Antibody Fv variants against a HEPN domain-containing protein

The target is a HEPN domain-containing protein from Thermoproteaceae.

Target sequence: MAHRWYSRAGRFRALASEFLRRGFYPEACFFAQQSAEFYLKGKLIEVTGARLYTHSILQLLTVLYQTLGRELSEELVRCAKYLTEQYIGSRYPDARMLEYDKDDAEQCIKCMEMIFTNVF

Starting Fv, numbered sequentially along each chain: VH: EVQLVESGGGLVQPGGSLKLSCAASGFTDDNHADNWVRQAPGKGLEWVARILDKENEYDTYYADSVKDRFTISRDDSKNTAYLQMNNLKTEDTAVYYCARLEIENGIVVLYWGQGTLVTVSS VL: QTVVTQEPSLTVSPGGTVTLTCGSSTGAGGGKLAINWVQQKPGQAPRGLIGSTTGRLSGTPARFSGSLLGGKAALTLSGVQPEDEAEYYCLLISAKSMVFGGGTKLTVL

This is the structural model for those sequences.
Amino acid sequence: MAHRWYSRAGRFRALASEFLRRGFYPEACFFAQQSAEFYLKGKLIEVTGARLYTHSILQLLTVLYQTLGRELSEELVRCAKYLTEQYIGSRYPDARMLEYDKDDAEQCIKCMEMIFTNVF
Amino acid sequence: EVQLVESGGGLVQPGGSLKLSCAASGFTDDNHADNWVRQAPGKGLEWVARILDKENEYDTYYADSVKDRFTISRDDSKNTAYLQMNNLKTEDTAVYYCARLEIENGIVVLYWGQGTLVTVSS
Amino acid sequence: QTVVTQEPSLTVSPGGTVTLTCGSSTGAGGGKLAINWVQQKPGQAPRGLIGSTTGRLSGTPARFSGSLLGGKAALTLSGVQPEDEAEYYCLLISAKSMVFGGGTKLTVL
Repeated sequence: MAHRWYSRAGRFRALASEFLRRGFYPEACFFAQQSAEFYLKGKLIEVTGARLYTHSILQLLTVLYQTLGRELSEELVRCAKYLTEQYIGSRYPDARMLEYDKDDAEQCIKCMEMIFTNVF
Repeated sequence: EVQLVESGGGLVQPGGSLKLSCAASGFTDDNHADNWVRQAPGKGLEWVARILDKENEYDTYYADSVKDRFTISRDDSKNTAYLQMNNLKTEDTAVYYCARLEIENGIVVLYWGQGTLVTVSS
Repeated sequence: QTVVTQEPSLTVSPGGTVTLTCGSSTGAGGGKLAINWVQQKPGQAPRGLIGSTTGRLSGTPARFSGSLLGGKAALTLSGVQPEDEAEYYCLLISAKSMVFGGGTKLTVL
């Protein structure tokens, strides 16, 4: 059941890393956001059996941690907010004031990995 | 206003079969999990079965005590869940509640029906 | 297998404060299981009170609060009313199952 969500999250994780290596920085951030989204949706389904219809990494993380009675670290919250912004910002060329650069994409990958490493 | 209404309970002999229904109304989302929970006379609550939503391919789970005898299903076009109970035993005698699990306003919510009585007796 | 433990019974005076606890063999609240609280009055169907450990459901009076206390889930009633006399079940939810505690019978004298 949750395996299908984790399998897709893993595929998006690999794509995000590949796009960073190839210099496709908006795409790296988009797939980092999608990877985190699917991973957290899998976790929420694993705990409840139900879905939350959202693209917000912050909302998914907040609901999951409240449901389990766990506290969120400030670093994890900052990463979730950052990734949440990538759903719109990386899809539309004029959605941001500045274009994506390598530092942006590296931050996207770092935040994605924080989600995988710190969310059980 | 949301509502769950169970039906199909009754008196049946050991070895018999019954099919319970849970009709839902007032719910606006289809991302829920449907459950059956039973309560034997004078006893506590016992979970029986669960079915997940369409995006989770309607995956099903059962308590060990009913596995291979009971089958949960749902029909989203009728907003109704079902419990097919086969090879019933006297220890299956209980009030059967349907319970719908949703995430509402960031909170896990379990809505309950009023229950339907199943009596398994010779 | 997970076992959920609750006090079998508790007594409280009207206007008083009481805390019901819910312990599990796998650790409630901080683990990988969702905590819900359910009220059942005699002859009636169960009613949800608290979800996601602390979240008050729609229609749940403000005198009910959920929390974590020393590795256990807790349901606190402040300013208890006579109509709060009921049985209260703690419920652990996972992807594959639900596990109910044995219930706490609350008597309001």

All structures and changes in binding described here are predictions, not measurements.

Trial 1 makes heavy Asn31Gly/Leu101Lys. Asn31 lies against target Arg51 and hydrogen-bonds to its backbone, while Leu101 rests on target Thr48. The modelled interface deteriorates, and the starting design remains the current lead. No reliable pose emerges. Removing the side chain beside Arg51 or placing a charge against Thr48 could each be responsible.

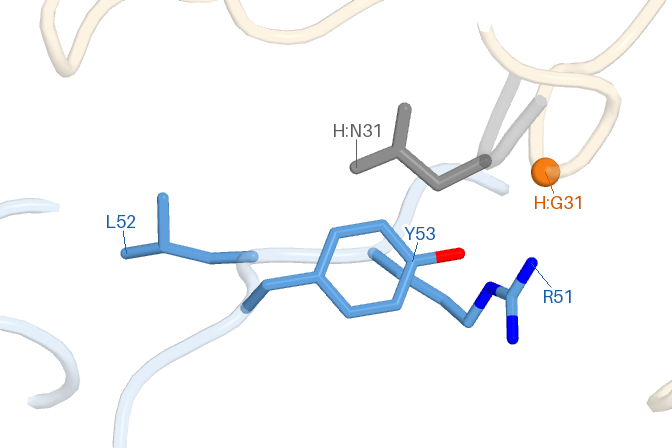
Heavy Asn31Gly beside target Arg51, Leu52 and Tyr53, with the old side chain gray, the new one orange and target residues blue. Each close-up shows one of several predicted models, with close polar atoms joined by dashes; the discussion ignores those that don't recur across predictions.

Trial 2 makes light Gly30Tyr/Ser52His. Gly30 has no persistent contact, whereas Ser52 touches target Gln66 and Thr67 and hydrogen-bonds to the latter. The pair worsens the modelled interface and is dropped. The Fv cannot be placed with confidence, so crowding by the larger rings is only a possibility.

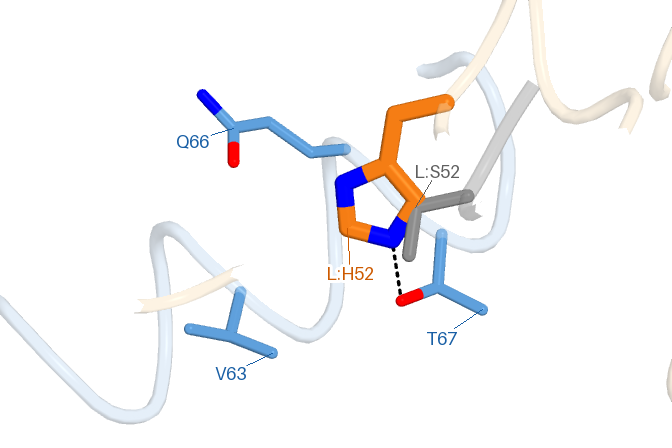
Light Ser52His with target Val63, Gln66 and Thr67.

Trial 3 is light Ala95Gly, in CDR-L3, where alanine sits against target Glu46 and shares a backbone hydrogen bond with it. The modelled interface improves, and this variant becomes the current lead. Glycine keeps the backbone bond, and heavy Asp29 gains contact with target Tyr53, although light Ser52 and Thr53 lose their hydrogen bonds to target Thr67. Removing the methyl group may let the loop settle more comfortably against Glu46.

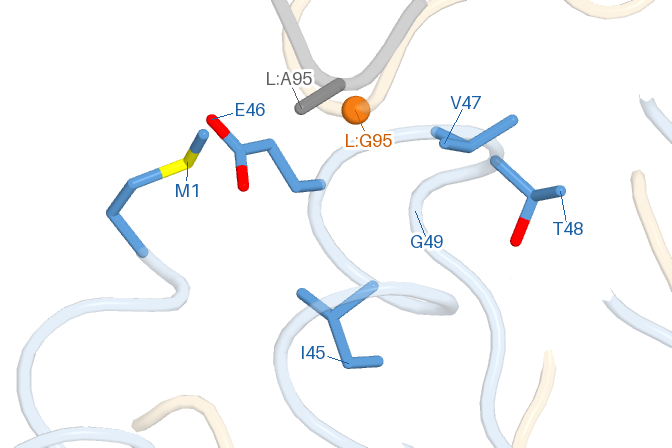
Light Ala95Gly with target Met1 and Ile45 through Gly49.

Trial 4 tests the neighboring position with light Ser94Thr. The serine only grazes target Glu46 through Gly49. Here the modelled interface deteriorates, so the edit is set aside. Threonine makes the same faint contacts, which leaves the loss unexplained.

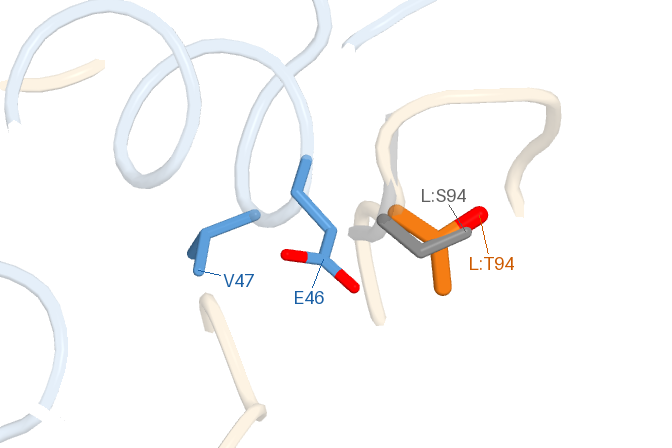
Light Ser94Thr with target Glu46 and Val47.

Trial 5 combines light Gly29Val/Ser94Thr. Gly29 has no regular partner on the target, and Ser94 again skims Glu46 through Gly49. The modelled interface is essentially unchanged, and the current lead stays. Neither new side chain adds a contact, but light Ser52 and Thr53 regain their hydrogen bonds to target Thr67. Valine may therefore offset the cost of threonine indirectly.

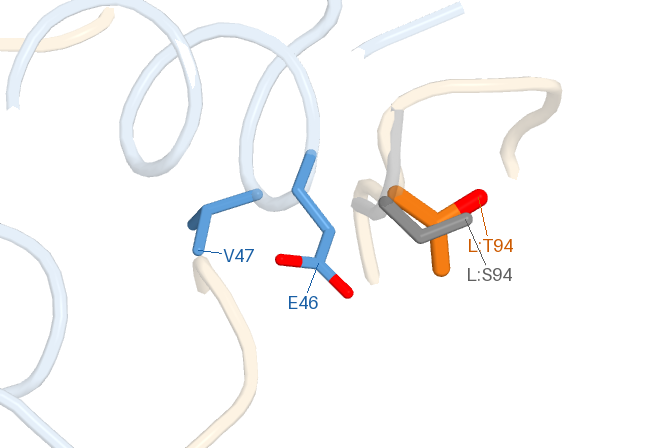
Light Ser94Thr beside target Glu46 and Val47.

Trial 6 makes light Thr53Ile/Lys96Gly. Thr53, in CDR-L2, has only slight contact with target Thr67, and Lys96 leans on target Met1. The modelled interface improves greatly, and both edits enter the current lead. Ile53 packs against target Leu68, light Ser52 gains packing and a backbone hydrogen bond with target Gln66, and Gly96 scarcely reaches Met1. Pairing isoleucine with leucine is a plausible hydrophobic gain. Removing a positive charge near the target's amino terminus may also help, but this trial cannot separate the effects.

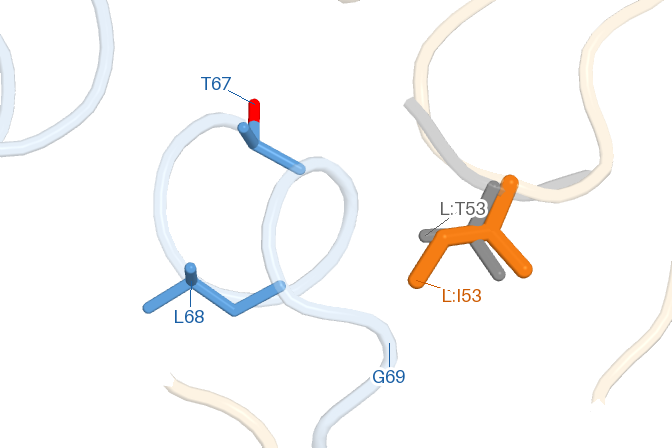
Light Thr53Ile with target Thr67, Leu68 and Gly69.

Trial 7 joins heavy Arg50Tyr/Leu52Ile/Leu101Phe with light Gly95Asp. Heavy Arg50 hydrogen-bonds to the backbone of target Thr48, Leu101 packs against that threonine, and Leu52 covers target Gly49. Light Gly95 holds the backbone bond to target Glu46. A severe deterioration of the modelled interface follows, and nothing is kept. There is no dependable pose to inspect. The aromatic rings may crowd Thr48, and the aspartate may repel Glu46.

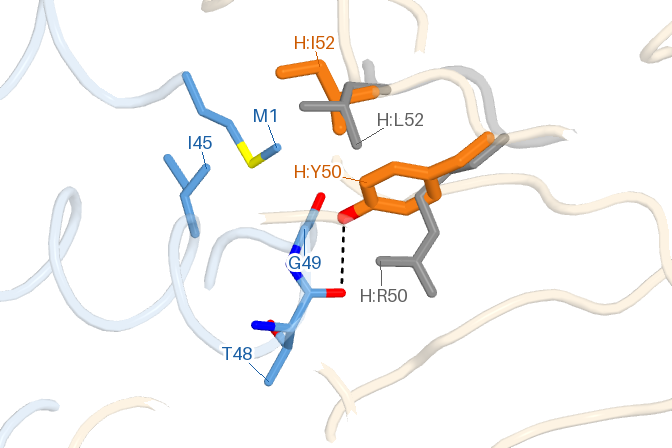
Heavy Arg50Tyr/Leu52Ile with target Met1, Ile45, Thr48 and Gly49.

Trial 8 makes heavy Asn31Asp/Asn56Leu and light Ala34Ser/Ser94Thr. Heavy Asn31 hydrogen-bonds to target Arg51 and touches Tyr53, while Asn56 hydrogen-bonds to target Trp5 and touches Ile45. Light Ala34 brushes target Val47, Thr67 and Leu68, and Ser94 remains peripheral. The modelled interface holds about level, leaving the current lead in place. Leu56 packs against target Trp5, Ile45 and Arg51, and Ser34 against target Thr67. However, Asp31 lacks the hydrogen bonds to Arg51, heavy Glu55 loses its salt bridge to that arginine, and CDR-H1 releases Tyr53. Added packing and lost polar contacts may roughly cancel.

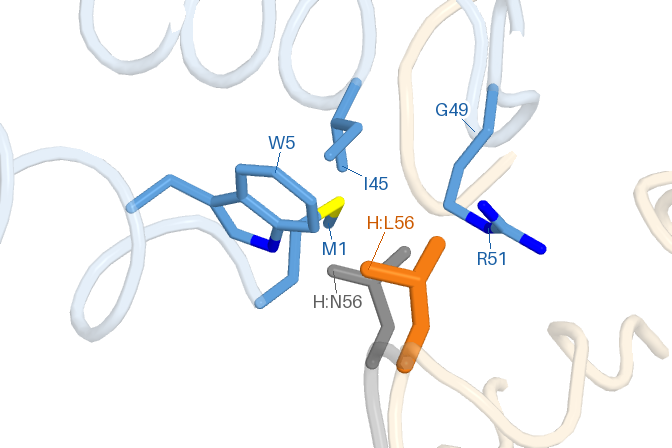
Heavy Asn56Leu with target Trp5, Ile45 and Arg51.

Trial 9 makes heavy Leu52Phe/Asn56Ser/Gly106Ala and light Ser94Ala. Heavy Leu52 meets target Gly49, Asn56 meets target Trp5 and Ile45, and Gly106 is just within reach of target Val63, Gln66 and Thr67. Light Ser94 skirts target Glu46 through Gly49. The modelled interface deteriorates sharply, and the set is discarded. Phe52 spreads over target Met1, Ile45 and Gly49, Ser56 touches Met1, and Ala106 reaches Val63. Meanwhile the Trp5 bond disappears, and CDR-H1 loses its Tyr53 contacts and backbone pairing with Arg51. The added bulk may push the heavy chain out of register, though no edit is isolated.

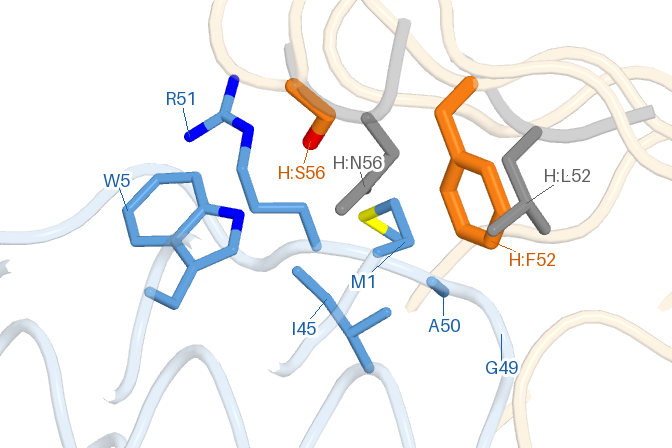
Heavy Leu52Phe/Asn56Ser with target Met1, Trp5, Ile45, Gly49 and Arg51.

Trial 10 makes heavy Glu57Tyr/Leu101His/Gly106Trp and light Gly31Phe. Heavy Glu57 forms a salt bridge with target Arg4, Leu101 rests on target Thr48, and Gly106 lies near the target helix bearing Val63. Light Gly31 hydrogen-bonds through its backbone to target Arg70. The result is a far poorer modelled interface, and the current lead stands. No convincing pose is found. Large rings in place of glycines could clash or distort the loops, and tyrosine cannot preserve the salt bridge.

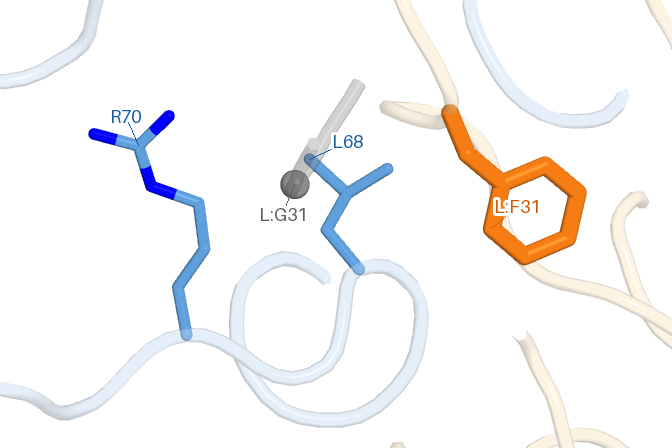
Light Gly31Phe, laid onto the earlier design's pose, with target Leu68 and Arg70.

Trial 11 makes heavy Asn31Asp/Glu57Asp. Asn31 engages target Arg51 and Tyr53, and Glu57 pairs with target Arg4. The modelled interface neither improves nor deteriorates appreciably, and the edits are not adopted. Asp57 retains the salt bridge, suggesting that a shorter acid can serve here. Asp31 keeps the backbone pairing with Arg51 but loses the side-chain hydrogen bond. The Tyr53 contacts also go, apparently at little net cost.

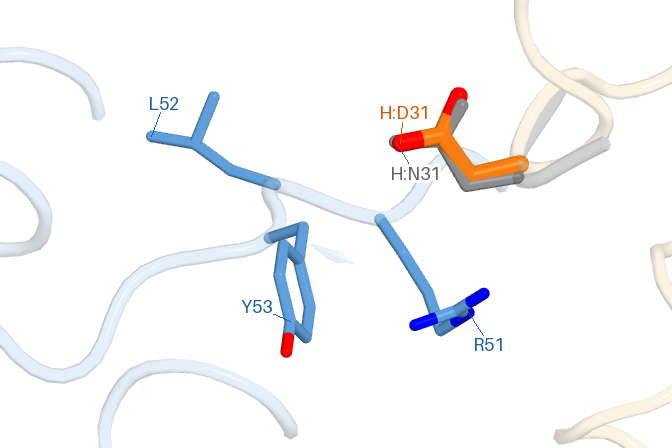
Heavy Asn31Asp with target Arg51, Leu52 and Tyr53.

Trial 12 is light Ile53Gln, replacing the side chain that packs against target Leu68. The modelled interface deteriorates, so isoleucine stays. Glutamine only brushes target Gln66 through Gly69, and light Ser52 and Thr54 lose their hydrogen bonds to Gln66. This single edit suggests that hydrophobic contact with Leu68 helps seat the rest of CDR-L2.

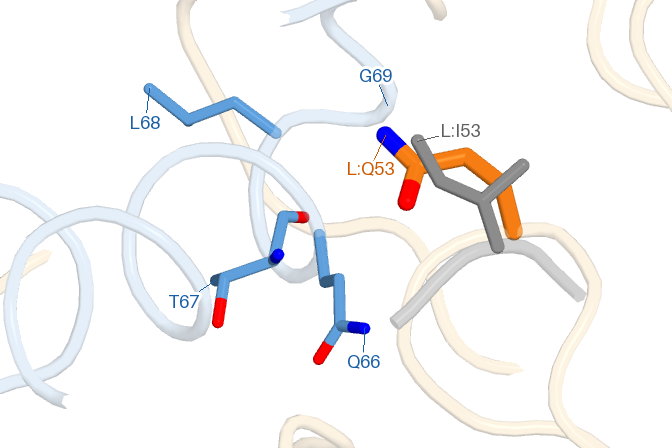
Light Ile53Gln with target Gln66 through Gly69.

Trial 13 makes light Ser94Glu/Gly95Ser. Ser94 sits loosely beside target Glu46, to which Gly95 is bonded backbone to backbone. The modelled interface deteriorates greatly, and neither edit survives. Ser95 keeps that bond and adds packing and a side-chain hydrogen bond to Glu46, while Glu94 remains marginal. Elsewhere, heavy Arg50 loses target Thr48, heavy Ile103 loses target Leu52, and light Gly31 loses target Arg70. An acid near Glu46, a side chain at position 95, or both may shift the Fv enough to outweigh the local gains.

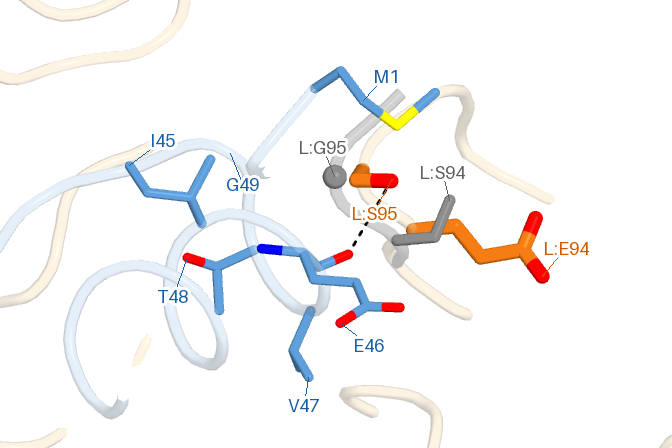
Light Ser94Glu/Gly95Ser with target Met1 and Ile45 through Gly49.

Trial 14 combines heavy Asn56Thr with light Leu33Tyr/Thr54Ser/Ser94Thr. Heavy Asn56 contacts target Trp5 and Ile45. Light Leu33 grazes target Thr67 and Leu68, Thr54 hydrogen-bonds to target Gln66, and Ser94 skims target Glu46 through Gly49. The modelled interface improves, and all four edits join the current lead. Thr56 keeps Ile45 but not the Trp5 bond, Ser54 lets go of Gln66, and Tyr33 and Thr94 stay peripheral. Heavy Asp59 gains a hydrogen bond to the backbone of target Met1. These contacts do not readily explain the improvement, and no individual edit can be credited.

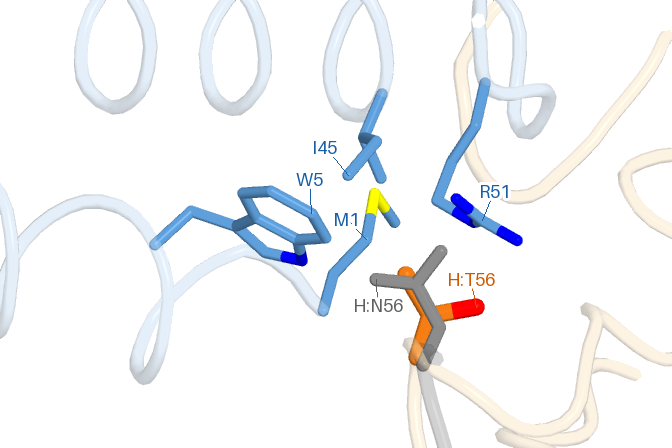
Heavy Asn56Thr with target Met1, Trp5, Ile45 and Arg51.

The trial 14 variant ranks best overall, with a confidently modelled interface that is much improved over the start. It carries heavy Asn56Thr and light Leu33Tyr/Thr53Ile/Thr54Ser/Ser94Thr/Ala95Gly/Lys96Gly.

Its sequence: VH: EVQLVESGGGLVQPGGSLKLSCAASGFTDDNHADNWVRQAPGKGLEWVARILDKETEYDTYYADSVKDRFTISRDDSKNTAYLQMNNLKTEDTAVYYCARLEIENGIVVLYWGQGTLVTVSS VL: QTVVTQEPSLTVSPGGTVTLTCGSSTGAGGGKYAINWVQQKPGQAPRGLIGSISGRLSGTPARFSGSLLGGKAALTLSGVQPEDEAEYYCLLITGGSMVFGGGTKLTVL

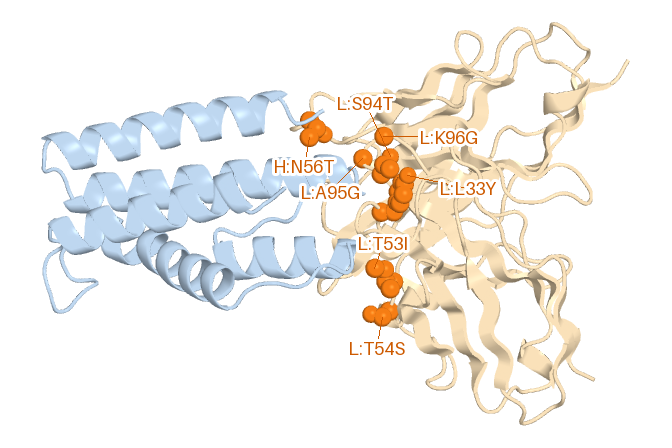
The whole final complex, with the target pale blue, the binder pale orange and side chains that differ from the start as orange spheres.

The predictions favor a binder that surrounds target Thr48 and the following loop with medium-sized aliphatic side chains: heavy Leu101 and Val108 on Thr48, heavy Leu52 on Gly49, and heavy Ile103 on target Leu44, Ala50 and Leu52. Polar contacts frame this patch. Heavy Arg50 bonds to the Thr48 backbone, heavy Asn31 and the acids Asp53 and Glu55 hold target Arg51, and an acid at heavy 57 faces target Arg4. Support for these positions comes from modelled contacts and combined edits, since none is varied alone.

The clearest preferences are on the light chain: hydrophobic isoleucine at 53 against target Leu68, and glycine at 95 for backbone pairing with target Glu46. The predictions argue against a polar replacement at light 53 and, less certainly, against rings at heavy 50, 52, 101 and 106 or light 31 and 52, a charge at heavy 101, and acids at light 94 or 95. They also disfavor extra local contacts that come at the expense of the hydrogen bonds to target Thr48, Arg51 and Arg70.